# Side-chain replacements in a nanobody against Legionella ferrous iron transporter A

The target was ferrous iron transporter A from Legionella, and the sequence used may represent one domain of the protein.

Target sequence: MQISELKQGDKVRLVSFGATDMQYRRRLLSLGITCGVEFSVVRMAPLGCPVQIEVRGTFLTLRKDEASQLVLEHL

The site spanned helices and strands, combining exposed hydrophobic side chains with charged and polar ones. The binder was a 123-residue nanobody (VHH).

Starting nanobody sequence: EVQLVESGGGLVQPGGSLRLSCAASGFTSTIHVMGWFRQAPGQEREFVALILRFGDRTDYSDSARGRFTISRDNAKNTVYLQMNSLKPEDTGVYFCAADPFMPVSPDGYWRYWGQGTQVTVSS

This is the structural model for those sequences.
């Protein structure tokens, strides 16, 4: 599933980066966002952005257009 | 609920230094990241630097790296930008920003903004 399918409160696991831009992938990796990581959706703003998540006690903001290629699965 | 007030801007000659300050007030315990942006006349606002709450992570734009240093005093809820070796290209309004969430792309969304402080680097 893709990030656009998420809703507030969802818990998911990152399966793969898919076709994610290489620079954006490097930023995710530097923040500890690796394949297999689990995260929860804390908030989704109306219309387009942002998607706000919690992963291992860290609170991150994702833009849907940058994160659209991430492959996720529900937990 | 969070308010940010910048200070320390001014006029300086090329090669000079300035130290900007941004004092945060309100519900500052929710703030995870603070940072600096700048906007030159006729340009889009651009990311300069950020720092996490405990100073354990900083990040800089390419133009700032090596010349600017961001730091944080959590007891005062204040973030600083030490700007050295200033160039005319650094001229602009400098804005403090803060967010409860770390933006993965630093030039993305930030929830709280200050009013800005003018920095002018002129020969």
């Amino acid at each position: 599933m893709q990030i656009s399918e998420l809703k507030q409160g969802d818990k998911v696991r990152l399966v793969s980066f898919g076709a994610t831009d290489m620079q954006y992938r490097r930023r995710l990796l530097s923040l500890g966002i690796t394949c297999g990581v689990e995260f929860s959706v804390v908030r989704m703003a109306p219309l387009g952005c942002p998607v706000q998540i919690e992963v291992r006690g860290t609170f991150l903001t994702l833009r849907k257009d940058e994160a659209s290629q991430l492959v996720l699965e529900h937990l | 609920e969070v308010q940010l007030v910048e200070s320390g801007g001014g006029l300086v000659q090329p090669g000079g230094s300035l130290r900007l300050s941004c004092a945060a007030s309100g519900f500052t315990s929710t703030i995870h990241v603070m940072g600096w942006f700048r906007q030159a006349p006729g340009q889009e606002r651009e990311f300069v630097a950020l720092i996490l709450r405990f100073g354990d992570r900083t990040d800089y734009s390419d133009s700032a790296r090596g010349r600017f240093t961001i730091s944080r005093d959590n007891a005062k809820n204040t973030v600083y930008l030490q700007m050295n070796s200033l160039k005319p290209e650094d001229t602009g309004v400098y804005f403090c920003a803060a967010d409860p969430f770390m933006p993965v792309s630093p030039d993305g969304y930030w929830r709280y903004w200050g009013q800005g402080t003018q920095v002018t680097v002129s020969s």

Residues are numbered sequentially along each chain, not by an antibody scheme. All structures and binding effects described here were computed, and none was measured.

In the starting model, the nanobody met the target through CDR2 and CDR3. From CDR2, Arg57 lay against target Ser30 and Leu31, and Asp59 formed a salt bridge with target Arg27. From CDR3, Phe101 and Met102 rested on the strands, Val104 sat between helix and strand, Ser105 reached target Glu66, Pro106 met target Arg27, and Tyr109 touched target Pro50. Each variant was made from, and compared with, the working design, meaning the best design up to that point.

## Gly55Arg

Predicted binding was stronger with Gly55Arg, which was carried forward. The CDR2 glycine had made no consistent contact, whereas arginine reached far enough to graze target Arg56, Gly57 and Thr58. The extra reach may have helped, but such light contacts, one with another arginine, did not clearly explain the gain.

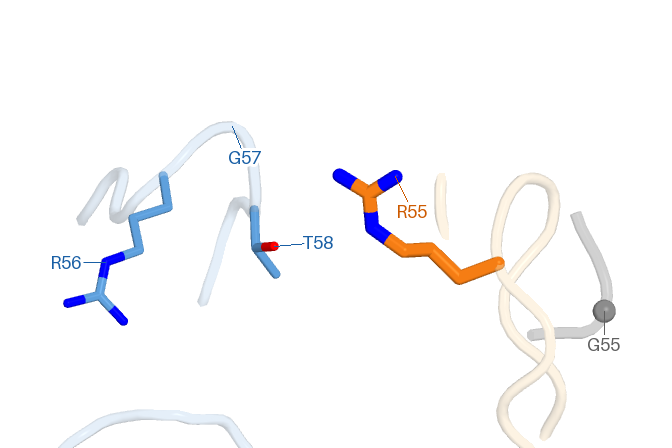
Gly55Arg is shown near target Arg56, Gly57 and Thr58, with the earlier binder laid onto the new pose, the old residue gray, the new one orange and the target residues blue. These views use one predicted model apiece and draw its polar contacts as dashes; the text follows the consensus of the predictions, so the two can differ.

## Pro103Leu/Val104Ile

Predicted affinity fell sharply with Pro103Leu/Val104Ile. In CDR3, Pro103 had only brushed target Arg27 and Thr61, while Val104 had nestled among target Tyr24, Leu28, Leu31, Leu60 and Leu62. The variant could not be placed reliably on the target. A loosened loop or a crowded pocket could have been responsible, but this pair did not separate the two.

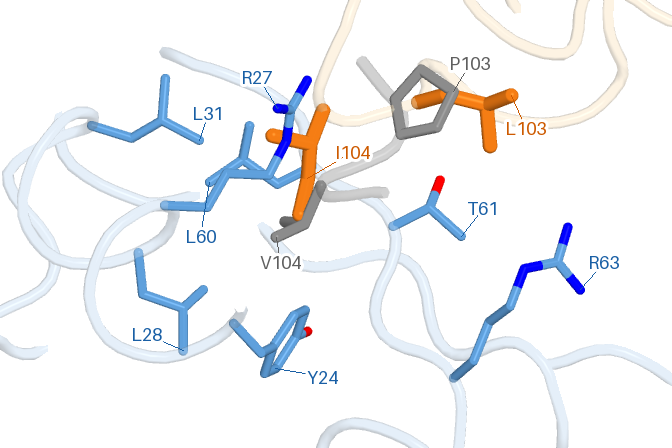
Pro103Leu/Val104Ile is shown with target residues including Tyr24, Arg27, Leu28, Leu31, Leu60 and Thr61.

## Arg55Tyr

The Arg55Tyr variant scored far below the working design. Where arginine had skimmed target Arg56, Gly57 and Thr58, tyrosine kept only a faint contact with Gly57. A rigid ring may have suited this spot less than a flexible, charged chain, although the contact change was small for so large a loss.

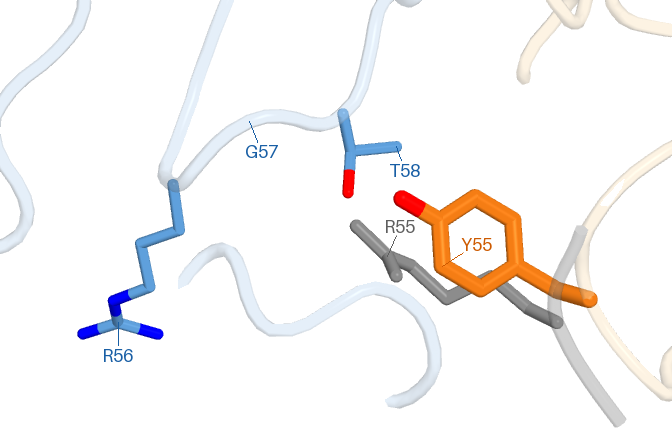
Arg55Tyr appears beside target Arg56, Gly57 and Thr58.

## Ser105Thr

Ser105Thr left predicted binding essentially unchanged, and serine was retained. Both side chains hydrogen-bonded from CDR3 to target Glu66. Threonine preserved the hydroxyl, and its extra methyl group apparently neither helped nor interfered.

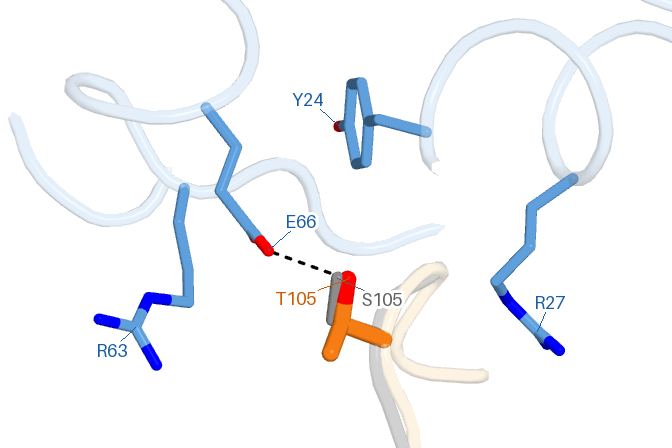
Ser105Thr is drawn with target Tyr24, Arg27, Arg63 and Glu66.

## Ser105Asp

Ser105Asp was computed to be highly unfavorable. Serine had hydrogen-bonded to target Glu66, and with aspartate no dependable binding arrangement emerged. The replacement exchanged a hydrogen-bond donor for a negative charge next to an acidic residue, which would explain why it was costly where threonine was tolerated.

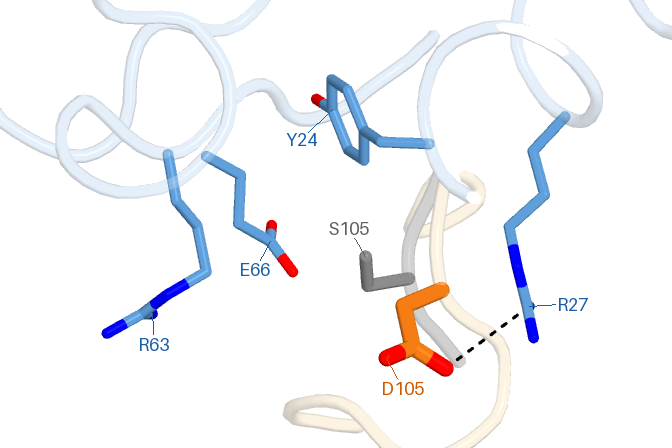
Ser105Asp is shown near target Tyr24, Arg27, Arg63 and Glu66.

## Pro100Ile/Phe101Ser

Predicted binding was much weaker with Pro100Ile/Phe101Ser. Binder Pro100 had made only glancing contact with target Phe59, but Phe101 had covered target Val42, Gln52, Phe59 and Leu60. The variant's position on the target was uncertain. Serine was probably too small and polar to cover that patch, though removing the proline could also have reshaped CDR3.

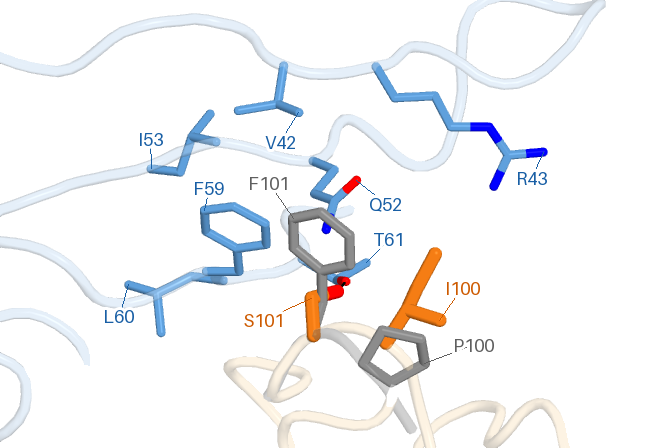
Pro100Ile/Phe101Ser appears with target residues including Val42, Gln52, Phe59 and Leu60.

## Phe101Asp/Pro106Tyr

Phe101Asp/Pro106Tyr was predicted to weaken binding severely. It replaced both the ring lying on the target's strands and the proline resting against target Arg27, and no reliable complex resulted. Burying a carboxylate on a largely hydrophobic surface is generally costly, but the loss could not be assigned to either replacement alone.

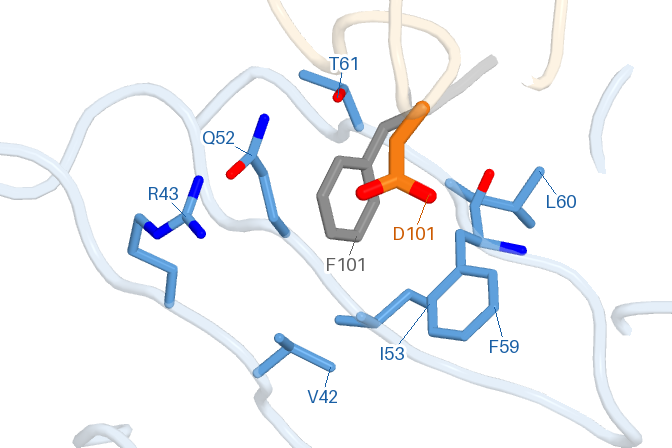
Phe101Asp is shown near target Val42, Gln52, Phe59 and Leu60, with the variant laid onto the earlier design's pose.

## Val104Ile

On its own, Val104Ile scored far below the working design. Isoleucine still contacted target Tyr24, Leu28, Leu60 and Leu62, and its backbone still hydrogen-bonded to target Arg27. However, it lost valine's contact with target Leu31 and the main-chain hydrogen bond with target Thr61. One extra carbon seemed enough to shift the loop away from the strand. This replacement could therefore have accounted for the earlier Pro103Leu/Val104Ile result, leaving the effect of Pro103Leu unknown.

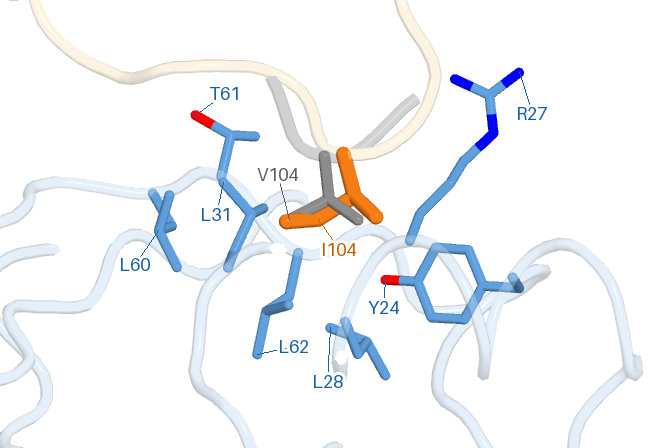
Val104Ile is drawn among target Tyr24, Arg27, Leu28, Leu31, Leu60, Thr61 and Leu62.

## Arg111Leu

Predicted affinity fell steeply with Arg111Leu. Neither side chain at this CDR3 position touched the target consistently, yet contacts changed elsewhere. Target Arg27 lost both its salt bridge with binder Asp59 and its hydrogen bond to the backbone of binder Val104, while binder Arg55 gained a hydrogen bond to the backbone of target Gly57. Arg111 may have acted indirectly, by supporting the shape of the loop.

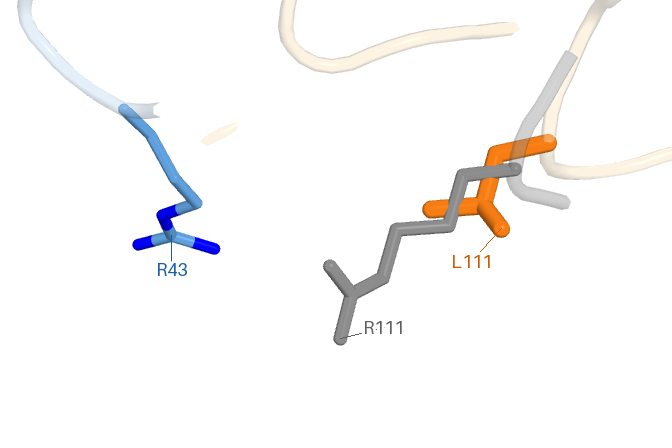
Arg111Leu is shown with target Arg43.

## Phe101Ile

Phe101Ile was computed to be strongly unfavorable. Phenylalanine had spread across target Val42, Gln52, Phe59 and Leu60, whereas the isoleucine variant found no well-defined placement. Hydrophobicity alone appeared insufficient, perhaps because a short, branched side chain could not match the reach and flat face of the ring.

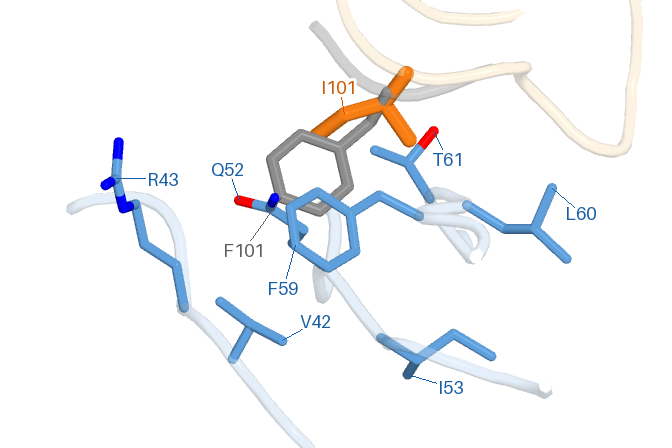
Phe101Ile appears with target Val42, Gln52, Phe59, Leu60 and their neighbors.

## Arg55Leu

Predicted binding was weaker with Arg55Leu. Of the light contacts arginine had made with target Arg56, Gly57 and Thr58, leucine retained only the one with Thr58. Together with the glycine and tyrosine results, this suggested a preference for a long, flexible side chain with a polar tip.

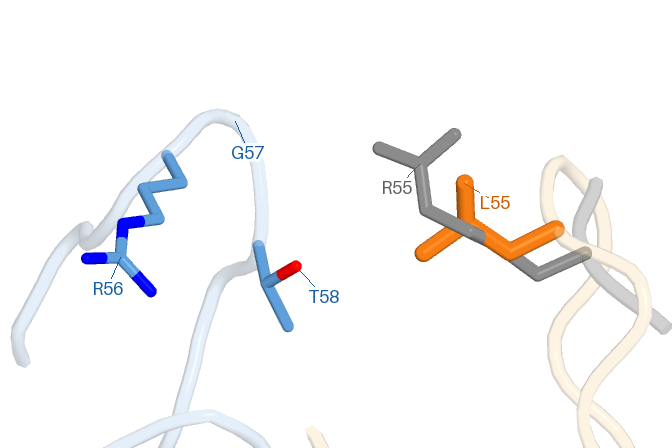
Arg55Leu is drawn beside target Arg56, Gly57 and Thr58.

## Pro106Gln

With Pro106Gln, predicted affinity fell by a wide margin. Proline had leaned on target Arg27, and the glutamine variant's model was too uncertain for contacts to be read. Because proline restricts the backbone, the replacement may have cost CDR3 some rigidity as well as a compact packing surface.

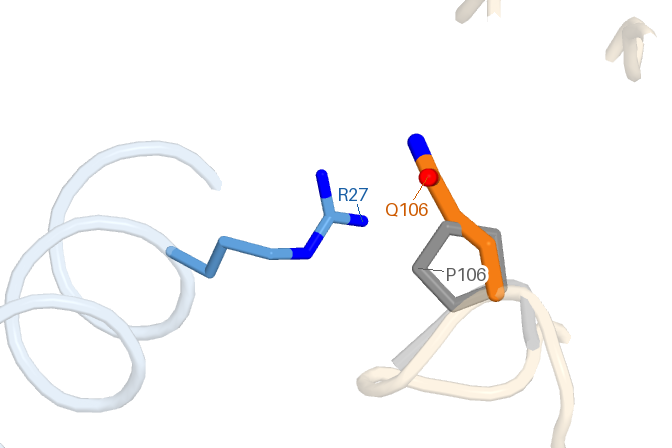
Pro106Gln is shown next to target Arg27.

## Val104Ala

Val104Ala was predicted to weaken binding greatly. Valine had occupied the pocket formed by target Tyr24, Leu28, Leu31, Leu60 and Leu62, and with alanine the nanobody had no reliable position. Alanine probably underfilled the space that isoleucine had crowded, pointing to a narrow tolerance for size.

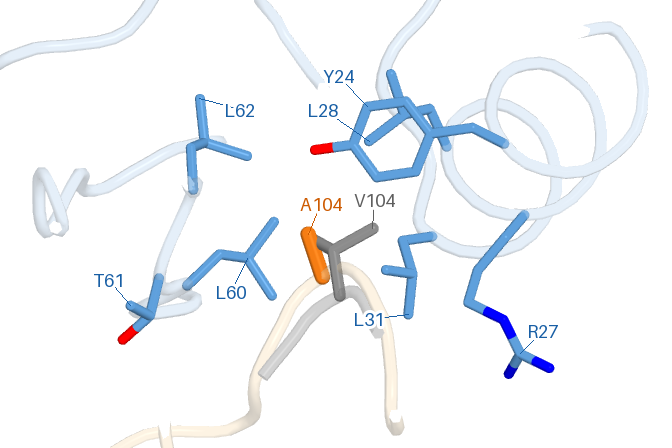
Val104Ala appears among target Tyr24, Arg27, Leu28, Leu31, Leu60, Thr61 and Leu62.

## Arg57Phe

Predicted affinity rose sharply with Arg57Phe, which joined Gly55Arg in the working design. Binder Arg57 had hydrogen-bonded to target Ser30 and rested on target Leu31, but it also held a positive charge close to target Arg27. Phenylalanine gave up the hydrogen bonding and lay against both Ser30 and Leu31, while binder Arg55 gained a hydrogen bond to the Leu31 backbone. Relief of charge repulsion, along with nonpolar packing on the helix, probably outweighed the lost polar contacts.

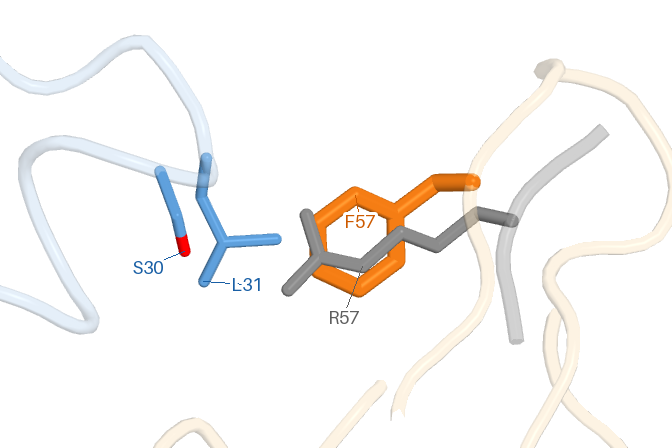
Arg57Phe is drawn with target Ser30 and Leu31.

## Phe101Leu

The Phe101Leu variant scored far below the updated working design. The ring's contacts with target Val42, Gln52, Phe59 and Leu60 gave way to a poorly determined complex. Leucine branches farther from the backbone than isoleucine, yet both were very costly, which supported the idea that this patch preferred a broad aromatic surface.

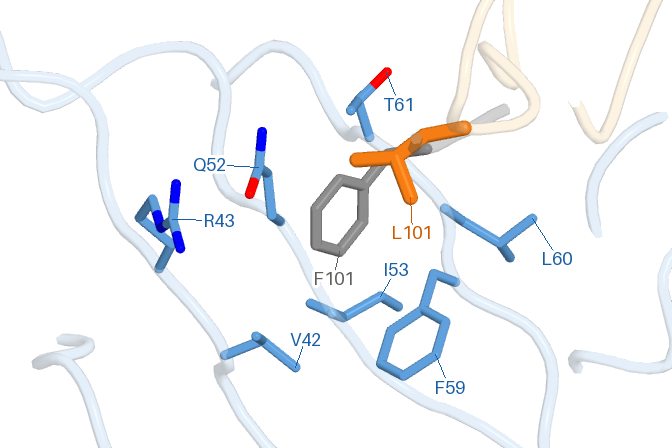
Phe101Leu is shown with target residues including Val42, Gln52, Phe59 and Leu60.

## His32Ser/Phe57Tyr

His32Ser/Phe57Tyr was predicted to strengthen binding, and both replacements were kept. Tyrosine preserved the packing against target Ser30 and Leu31 and added a hydrogen bond to Ser30. In CDR1, His32 had rested against target Phe59, which the smaller serine only grazed. Elsewhere, binder Arg55 settled onto target Thr58, and the backbone of binder Val104 lost its hydrogen bond to target Arg27. Restoring a bond to Ser30 without a positive charge was a plausible source of the gain, but neither replacement was tested alone.

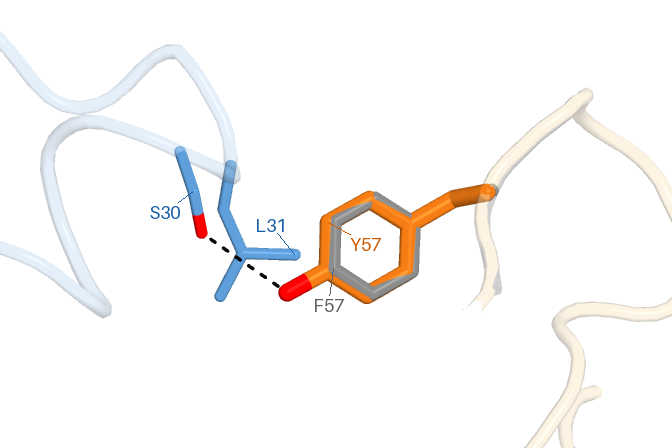
Phe57Tyr appears beside target Ser30 and Leu31.

## Phe101Ile/Pro106Asp

Predicted binding was far weaker with Phe101Ile/Pro106Asp. Phenylalanine had covered the strand patch and proline had met target Arg27, but the variant yielded no trustworthy arrangement. Aspartate could in principle pair with Arg27, yet nothing suggested that it offset Phe101Ile, which had already been very costly alone in an earlier working design.

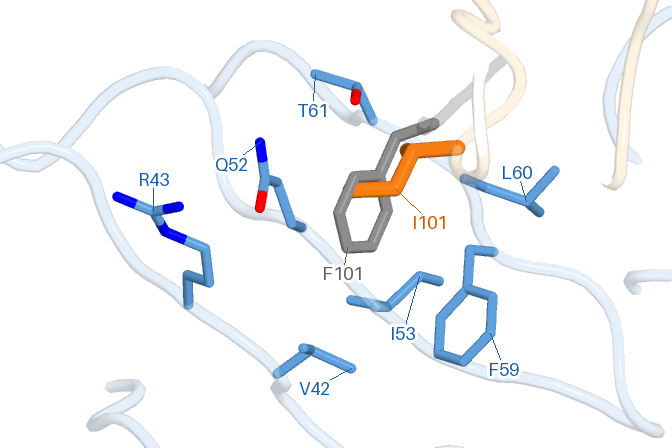
Phe101Ile is drawn near target Val42, Gln52, Phe59 and Leu60.

## Pro106Trp

Pro106Trp scored below the working design. Tryptophan lay against target Arg27, as proline had. An aromatic ring can stack on arginine, which may explain why this variant kept a defined placement when the glutamine variant did not, but it presumably lacked proline's restraint on the backbone.

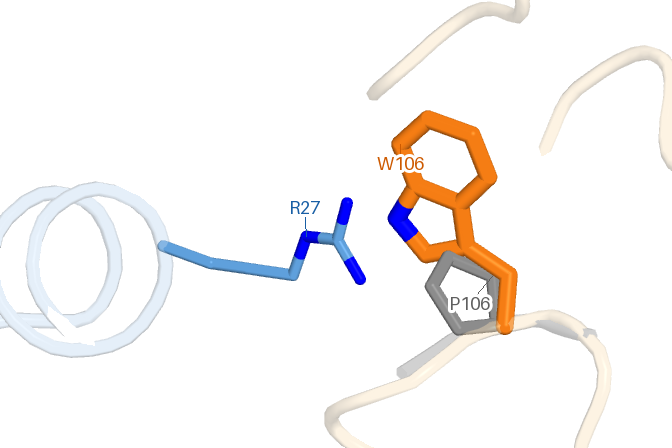
Pro106Trp is shown next to target Arg27.

## The resulting design: His32Ser/Gly55Arg/Arg57Tyr

The best design overall carried His32Ser/Gly55Arg/Arg57Tyr. It scored far above the starting nanobody, and its interface was predicted with confidence.

Final nanobody sequence: EVQLVESGGGLVQPGGSLRLSCAASGFTSTISVMGWFRQAPGQEREFVALILRFRDYTDYSDSARGRFTISRDNAKNTVYLQMNSLKPEDTGVYFCAADPFMPVSPDGYWRYWGQGTQVTVSS

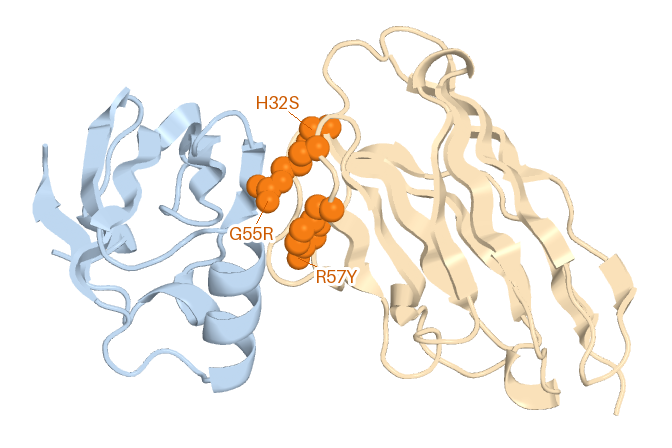
The whole final complex is shown with the target pale blue, the binder pale orange and the side chains of His32Ser/Gly55Arg/Arg57Tyr as orange spheres.

## What the predictions favored against this target

The predictions favored a closely fitted CDR3 as the core of the interface. Binder position 101 preferred phenylalanine over target Val42, Gln52, Phe59 and Leu60, and position 104 preferred valine in the leucine-rich pocket. A small hydroxyl side chain at 105, serine or threonine, suited target Glu66, and proline at 106 did best against target Arg27. Main-chain hydrogen bonds tied binder Met102 to target Phe59 and Thr61, and binder Val104 to Thr61.

CDR2 offered more room for improvement. The models favored an uncharged aromatic residue at 57, against target Ser30 and Leu31, and arginine at 55, which ultimately hydrogen-bonded to target Thr58 and the Leu31 backbone. Binder Asp59 paired with target Arg27 in the final design, although neither it nor Met102 was varied.

The predictions argued against placing like charges near target Arg27 or Glu66. On the binder, they also disfavored aliphatic substitutes for Phe101, a larger or smaller side chain at 104, leucine or tyrosine at 55, and giving up Pro106. Even Arg111, with no steady target contact of its own, was strongly preferred to leucine.